The starting design is a 122-residue nanobody that sits against its target, an HTH cro/C1-type domain-containing protein, using all three CDRs and part of its framework.

Target sequence: MRNKLIDKAIGMVGSQQKLAEICNVKQPSVWAWLHGKKKPSATSAKRIELATNGAIQANKLRPDLHEIFGEV

Starting nanobody: QVQLVETGGGLVQAGGSLRLSCAASGNLSSFNALGWYRQAPGKQRELVAAIGAGGATNYADSVQGRFTISRDNAKNAVYLQMNSLTPEDTAVYFCNARRLGAGGPSGIKQYWGQGTQVTVSS

Co-folded model of the target and the binder:
Amino acid sequence: MRNKLIDKAIGMVGSQQKLAEICNVKQPSVWAWLHGKKKPSATSAKRIELATNGAIQANKLRPDLHEIFGEV
Amino acid sequence: QVQLVETGGGLVQAGGSLRLSCAASGNLSSFNALGWYRQAPGKQRELVAAIGAGGATNYADSVQGRFTISRDNAKNAVYLQMNSLTPEDTAVYFCNARRLGAGGPSGIKQYWGQGTQVTVSS
């Protein structure tokens, strides 16, 4: 299943490799997020939020981490 | 050091249009994201529109379809075209640029303009 939020973040930062660099992970990790195989870590979710000027929110990337990011 | 300067604000009647401009002293392509925020009296600053280095855009639900963010890298500027304005759009509009450095979220550098007033009369 394709993750629409990760897809938008990739479009905003330019490429999967660019998003990987921003999150300090390898590009296959971004691919796994995009295809719903894995979830970004709390740190990656926050960096995505910051790098997209808040357009892609950490609490929507990881709604299961509401104690960290708050409710949607 | 990056400086952002907004222009284009003013008084406009409801239903009208304005185009905001944000001139940057630094290279805009070096930022991860550029955006426009607004702050109405008594409210917190809110994101209105963002454009990423890769070109994709995002808009607040309240402005979707009425506002368009764009950038011109040759002129080192970001724009916000605002159409079909309502009194609820009245706010100070701020340009914002963000660059992430190494490390976690605390490594972000962000820059704000001084803001430009937009007033929409009924």
């Amino acid at each position: 299943m394709r993750n629409k939020l990760i897809d938008k973040a990739i479009g905003m930062v330019g490429s999967q490799q660019k998003l990987a660099e921003i999150c300090n992970v390898k590009q296959p990790s971004v691919w796994a997020w995009l295809h719903g195989k894995k979830k970004p870590s709390a740190t990656s979710a926050k960096r995505i939020e910051l790098a997209t000027n808040g357009a892609i929110q950490a609490n929507k990337l990881r709604p299961d981490l509401h104690e960290i990011f708050g409710e949607v | 050091q990056v400086q952002l300067v907004e222009t284009g604000g003013g008084l406009v009647q409801a239903g009208g249009s304005l185009r905001l401009s944000c001139a940057a002293s630094g290279n805009l392509s070096s930022f991860n994201a550029l955006g426009w925020y607004r702050q109405a009296p008594g409210k917190q600053r809110e994101l209105v529109a963002a454009i990423g280095a890769g070109g994709a855009t995002n808009y607040a639900d309240s402005v979707q379809g009425r506002f368009t963010i764009s950038r011109d890298n040759a002129k080192n500027a970001v724009y916000l075209q605002m159409n079909s304005l309502t009194p609820e759009d009245t706010a100070v509009y701020f340009c914002n640029a963000r660059r992430l450095g190494a490390g976690g979220p605390s490594g972000i550098k962000q820059y704000w303009g001084q803001g430009t007033q937009v007033t929409v009369s009924s």

Numbering is sequential along each chain, not by an antibody scheme. Target loop residue N53 lies among binder A33, Y37, N96 and R98. CDR2 meets target K8, G11 and M12, largely through backbone hydrogen bonds, while CDR3 rests on target helix residues I22 and L50. All structures and binding outcomes here are computed, and none has been measured. Each step edits the template, the best design so far.

Step 1 makes T57V in CDR2, where the threonine backbone hydrogen-bonds to target K8. The edit reads as a non-event for predicted binding, and the template stays. Valine keeps the backbone bond, and the side chain seems to contribute little.

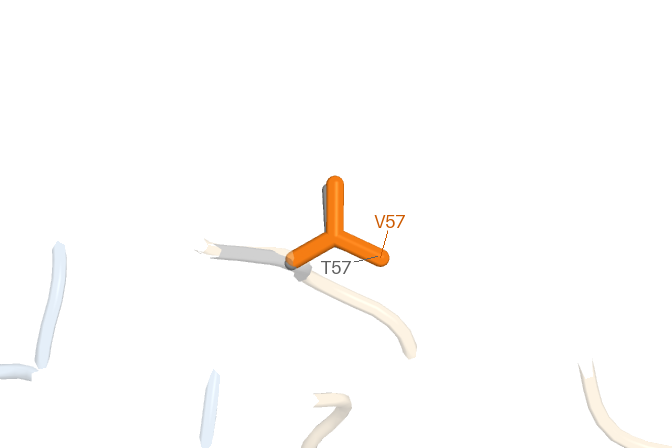
T57V, with no target residue near enough to draw; close-ups show old side chains in gray, new ones in orange and target residues in blue. These views use one predicted model apiece and draw its polar contacts as dashes; some don't hold up in repeat predictions, and the text doesn't count them.

Step 2 makes G101R at a CDR3 glycine with no stable target contact. Following this edit, the target is expected to be bound better, and R101 enters the template. Its backbone hydrogen-bonds to target R47, so the benefit may come from a better-placed loop more than from the charge.

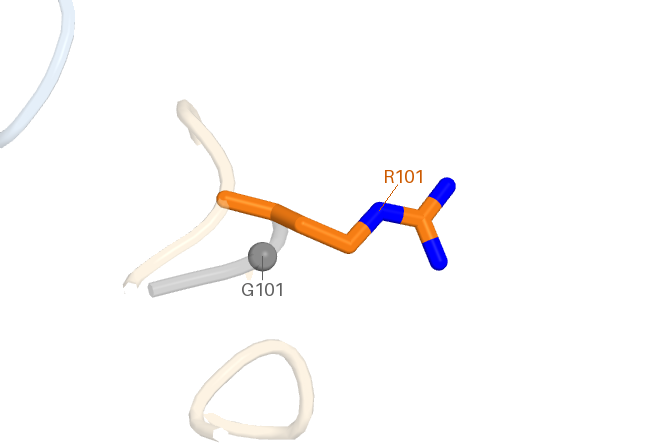
G101R, with no target residue in drawing range.

Step 3 combines I51T/N96Q. In CDR2, I51 grazes target M12, and in CDR3, N96 hydrogen-bonds to target N53. Predicted affinity declines steeply, and both edits are dropped. No reliable pose emerges. Threonine may weaken the nanobody's internal packing, or glutamine may be too long for the site, but the effects cannot be separated.

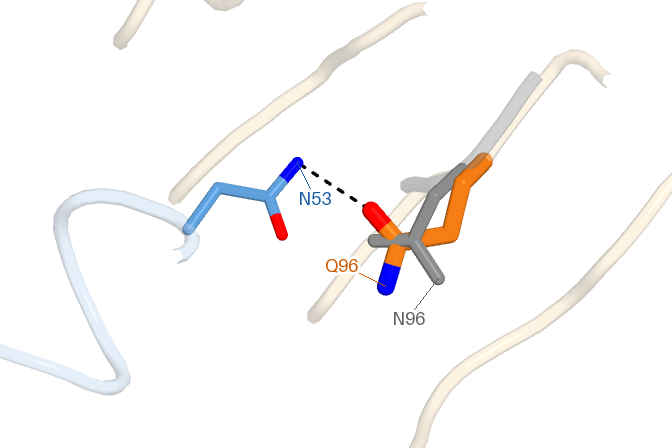
N96Q beside target N53.

Step 4 makes L100I in CDR3, where leucine now lies against target R47, L50 and A51. The modelled binder is neither tighter nor looser, so leucine stays. Isoleucine loses target R47 but keeps L50 and A51, which appears to be enough nonpolar contact.

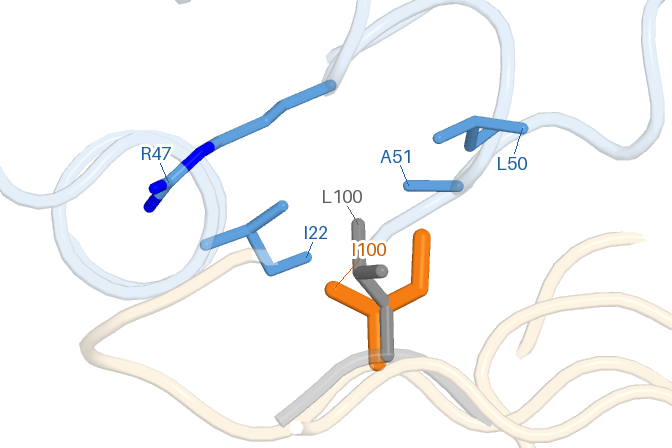
L100I with target I22, R47, L50 and A51.

Step 5 introduces G52W/A56W in CDR2. Binder G52 skims target M12, and A56 rests on target G11 and M12. The pair amounts to a large loss for predicted binding and is discarded. The complex cannot be placed with confidence. This loop approaches the target backbone closely and probably lacks room for one or both indole rings.

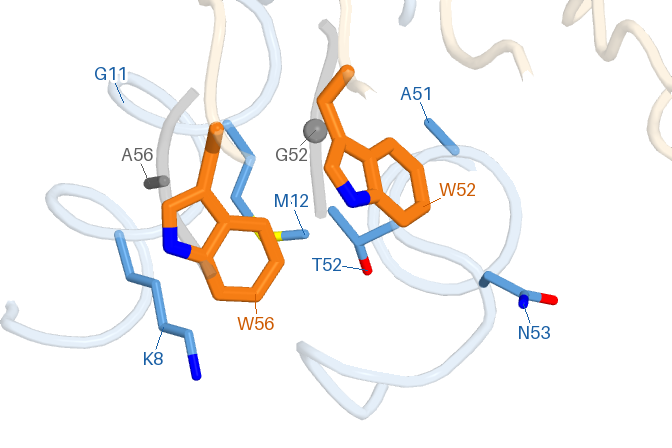
G52W/A56W with target K8, G11, M12 and A51 to N53.

Step 6 pairs A33Y/L100R. In CDR1, A33 sits against target T52 and N53, while binder L100 covers target R47, L50 and A51. After these edits, the target is predicted to be bound far worse, and the template stands. The pose is too uncertain to give contacts. Tyrosine could crowd the target loop, and arginine could be repelled by target R47, but neither edit is tested alone.

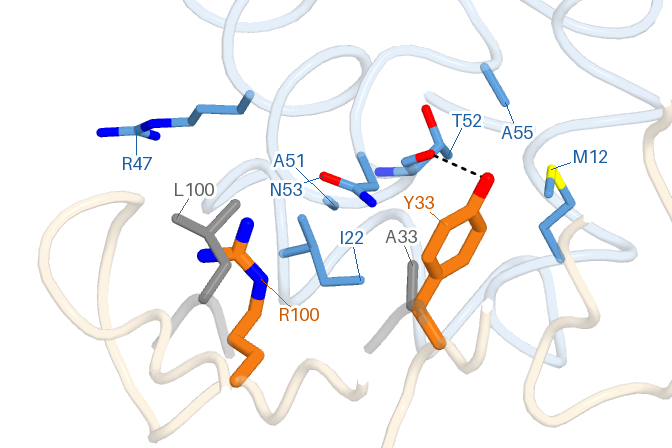
A33Y/L100R with target residues including R47, A51, T52 and N53.

Step 7 makes S106L/I108Y in CDR3. Serine has no persistent partner, and isoleucine leans on target L50. Computed affinity improves, and both edits are kept. Binder Y108 stays on target L50, while L106 has no settled contact. A broader aromatic face over the target leucine is a plausible reason, although the gain belongs to the pair.

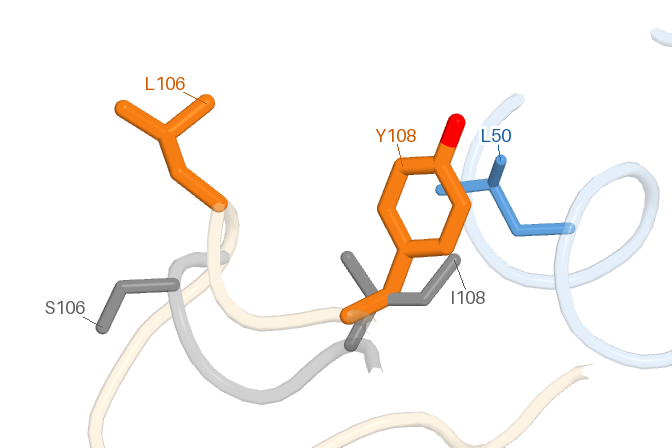
S106L/I108Y with target L50.

Step 8 makes R98W in CDR3, where arginine lies against target N53 and hydrogen-bonds to it. The edit is expected to make a looser binder and is not retained. Tryptophan contacts target L50 and N53 without the hydrogen bond. Its large, rigid ring may fit poorly beside the target loop.

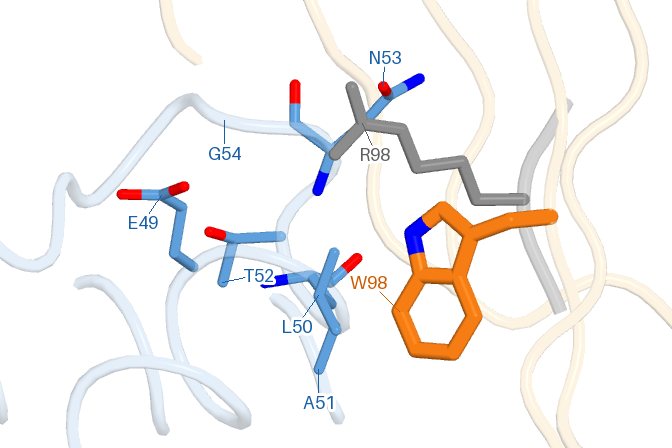
R98W with target E49 through G54.

Step 9 makes N96R, replacing another hydrogen-bond partner of target N53. This counts as a loss for predicted binding, so asparagine stays. Arginine still bonds to target N53, and new bonds link binder R98 and G103 to the backbones of target L50 and E21, respectively. However, binder Y37 and R98 each lose a hydrogen bond to target N53, and R98 loses its packing there. The longer side chain seems to disturb its neighbours' network.

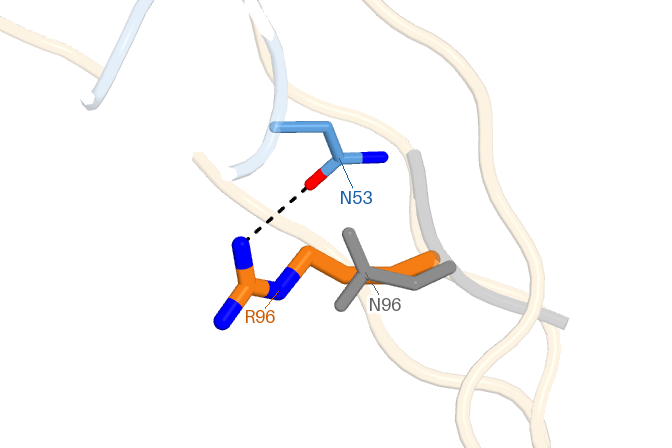
N96R beside target N53.

Step 10 combines A33S/A56G. Binder A33 touches target T52 and N53, bonding to the latter through its backbone, and A56 lies on target G11 and M12. With these edits, the target is modelled as better bound, and both join the template. Serine keeps the packing and hydrogen-bonds to the target N53 side chain and the backbones of target A51 and N53. Glycine forms a backbone-to-backbone bond with target G11. At target N53, binder Y37 gains packing and R98 loses its bond. A small hydroxyl and a closer CDR2 approach could each help.

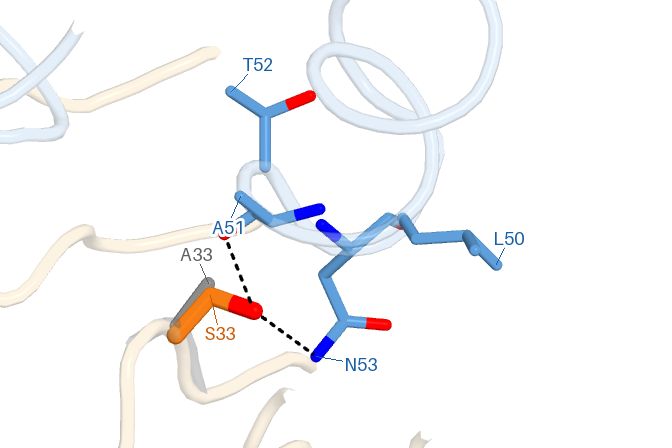
A33S with target L50, A51, T52 and N53.

Step 11 makes G55F/L106V. Binder G55 brushes target G11 and M12, and L106 by now rests on target K46. Predicted affinity falls below that of the template, which stays. Phenylalanine makes only glancing contact, and valine shifts to target R47. Binder L47 leaves target G54, and binder T57 loses its bond to target K8, suggesting that one or both edits alter how the nanobody sits.

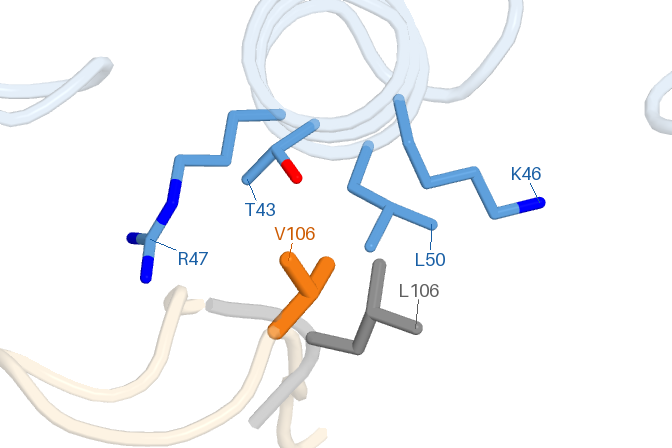
L106V with target T43, K46, R47 and L50.

Step 12 makes T57Y at the threonine whose backbone bonds to target K8. The binder is predicted to be about as tight as before, and threonine stays. Tyrosine loses that bond and only skims target K8 and M12, so neither the bond nor the side chain seems decisive.

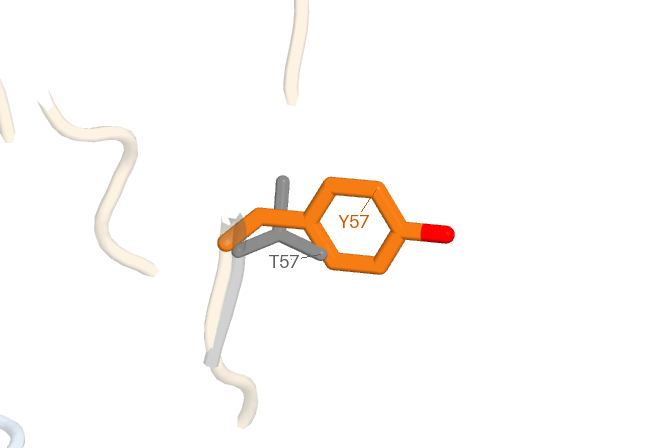
T57Y, with no target residue close enough to show.

Step 13 makes G52T, where the binder glycine scarcely reaches target M12. The edit registers as a gain for predicted binding and is adopted. Threonine lies against target M12 and hydrogen-bonds to its backbone, so a compact side chain with both methyl and hydroxyl groups appears to suit the gap. Binder S33 also moves a bond from the backbone of target A51 to that of L50, and adds contact with target A51 and N53. Binder N32 and Y37 lose packing on target A51 and N53, respectively.

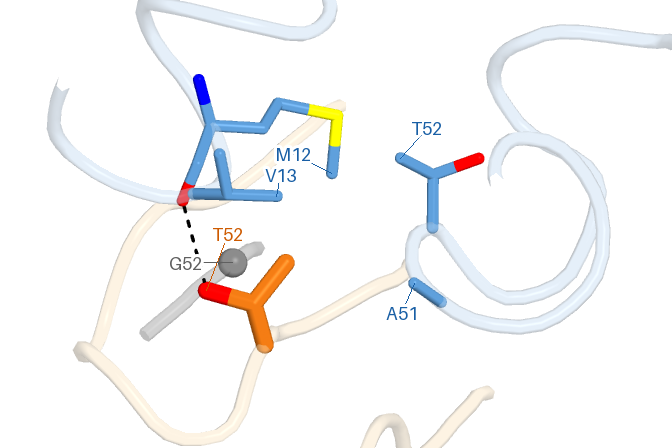
Binder G52T with target M12, V13, A51 and T52.

Step 14 makes L34F in CDR1, where leucine has only marginal contact with target N53. Following this edit, the target is expected to be bound far worse, and the template is unchanged. Phenylalanine is equally peripheral, yet binder S33 loses its backbone bond to target N53, and binder L106 loses contact with target R47. This position usually faces the nanobody core, where extra bulk could distort the binding loops.

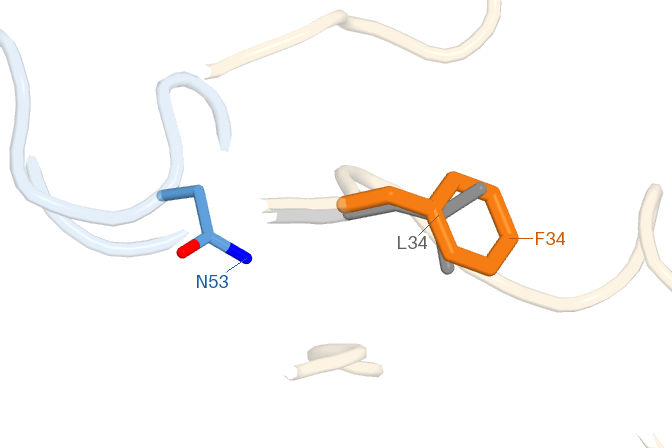
L34F near target N53.

Step 15 pairs L34V/N58D. Binder L34 grazes target N53, and N58 in CDR2 lies against target M12 and A55. Computed affinity rises, and both edits are carried forward. Aspartate keeps those contacts and adds packing and a salt bridge with target K8. Valine remains peripheral, while binder N32 regains target A51 and the binder N96 backbone bonds to target N53. Charge pairing is the most direct explanation, though the smaller core residue may contribute.

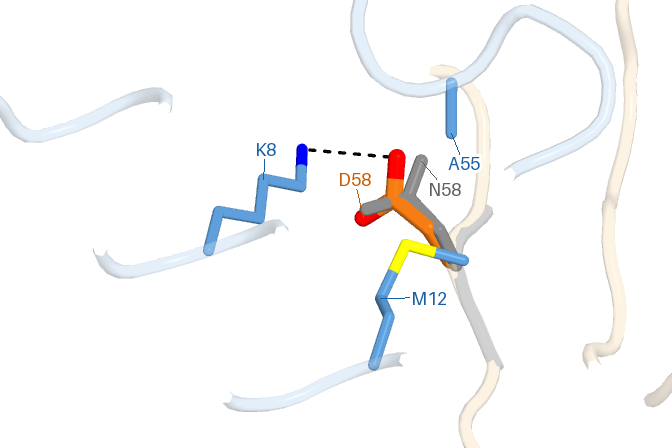
N58D with target K8, M12 and A55.

Step 16 makes R98I/L100I. Arginine rests on target L50 and N53, and leucine on target R47, L50 and A51. The modelled binder is no tighter and no looser, and neither edit is kept. Binder I98 preserves the packing, I100 gives up target R47, and binder N32 loses target A51. A positive charge at position 98 appears dispensable in this template.

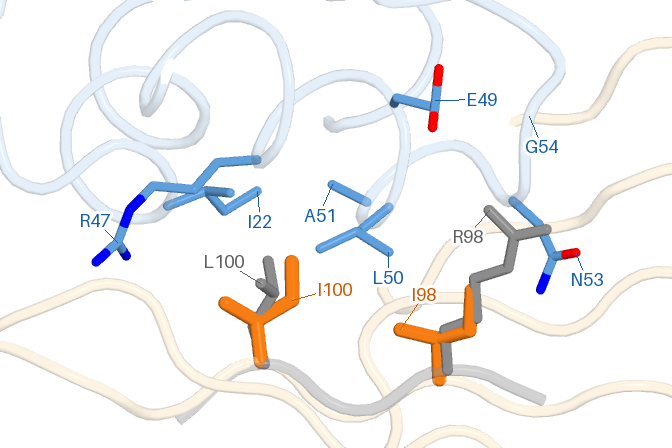
R98I/L100I with target residues including R47, L50, A51 and N53.

The best design overall is the template from step 15, which carries A33S/L34V/G52T/A56G/N58D/G101R/S106L/I108Y. It is predicted to bind far better than the start, with a confidently modelled interface.

Final nanobody: QVQLVETGGGLVQAGGSLRLSCAASGNLSSFNSVGWYRQAPGKQRELVAAITAGGGTDYADSVQGRFTISRDNAKNAVYLQMNSLTPEDTAVYFCNARRLRAGGPLGYKQYWGQGTQVTVSS

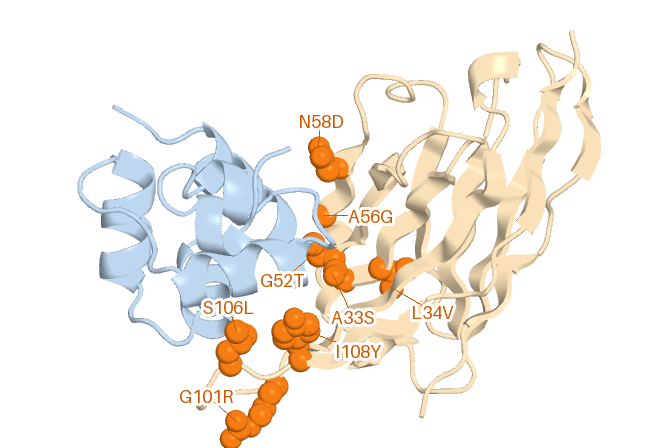
The final complex, with the target in pale blue, the binder in pale orange and side chains that differ from the start as orange spheres.

The predictions favor a binder that surrounds target N53 with well-fitted hydrogen-bond partners: serine at binder position 33, tyrosine at 37 and asparagine at 96, with framework L47 against target G54 and A55. At the target helix carrying K8 and M12, they favor a compact CDR2, with threonine at 52 and an acidic residue at 58. Target K46, R47, L50 and A51 are covered by nonpolar or aromatic side chains at binder positions 100, 106 and 108. Position 98 accepts arginine or isoleucine, and 57 tolerates valine or tyrosine. Of the retained edits, only G101R and G52T are supported individually, the rest having arrived in pairs.

The predictions mainly disfavor bulk where space seems limited: phenylalanine at binder position 34, arginine at 96 and tryptophan at 98. The paired edits also suggest caution with aromatic rings at 33, 52, 55 and 56, glutamine at 96 and arginine at 100.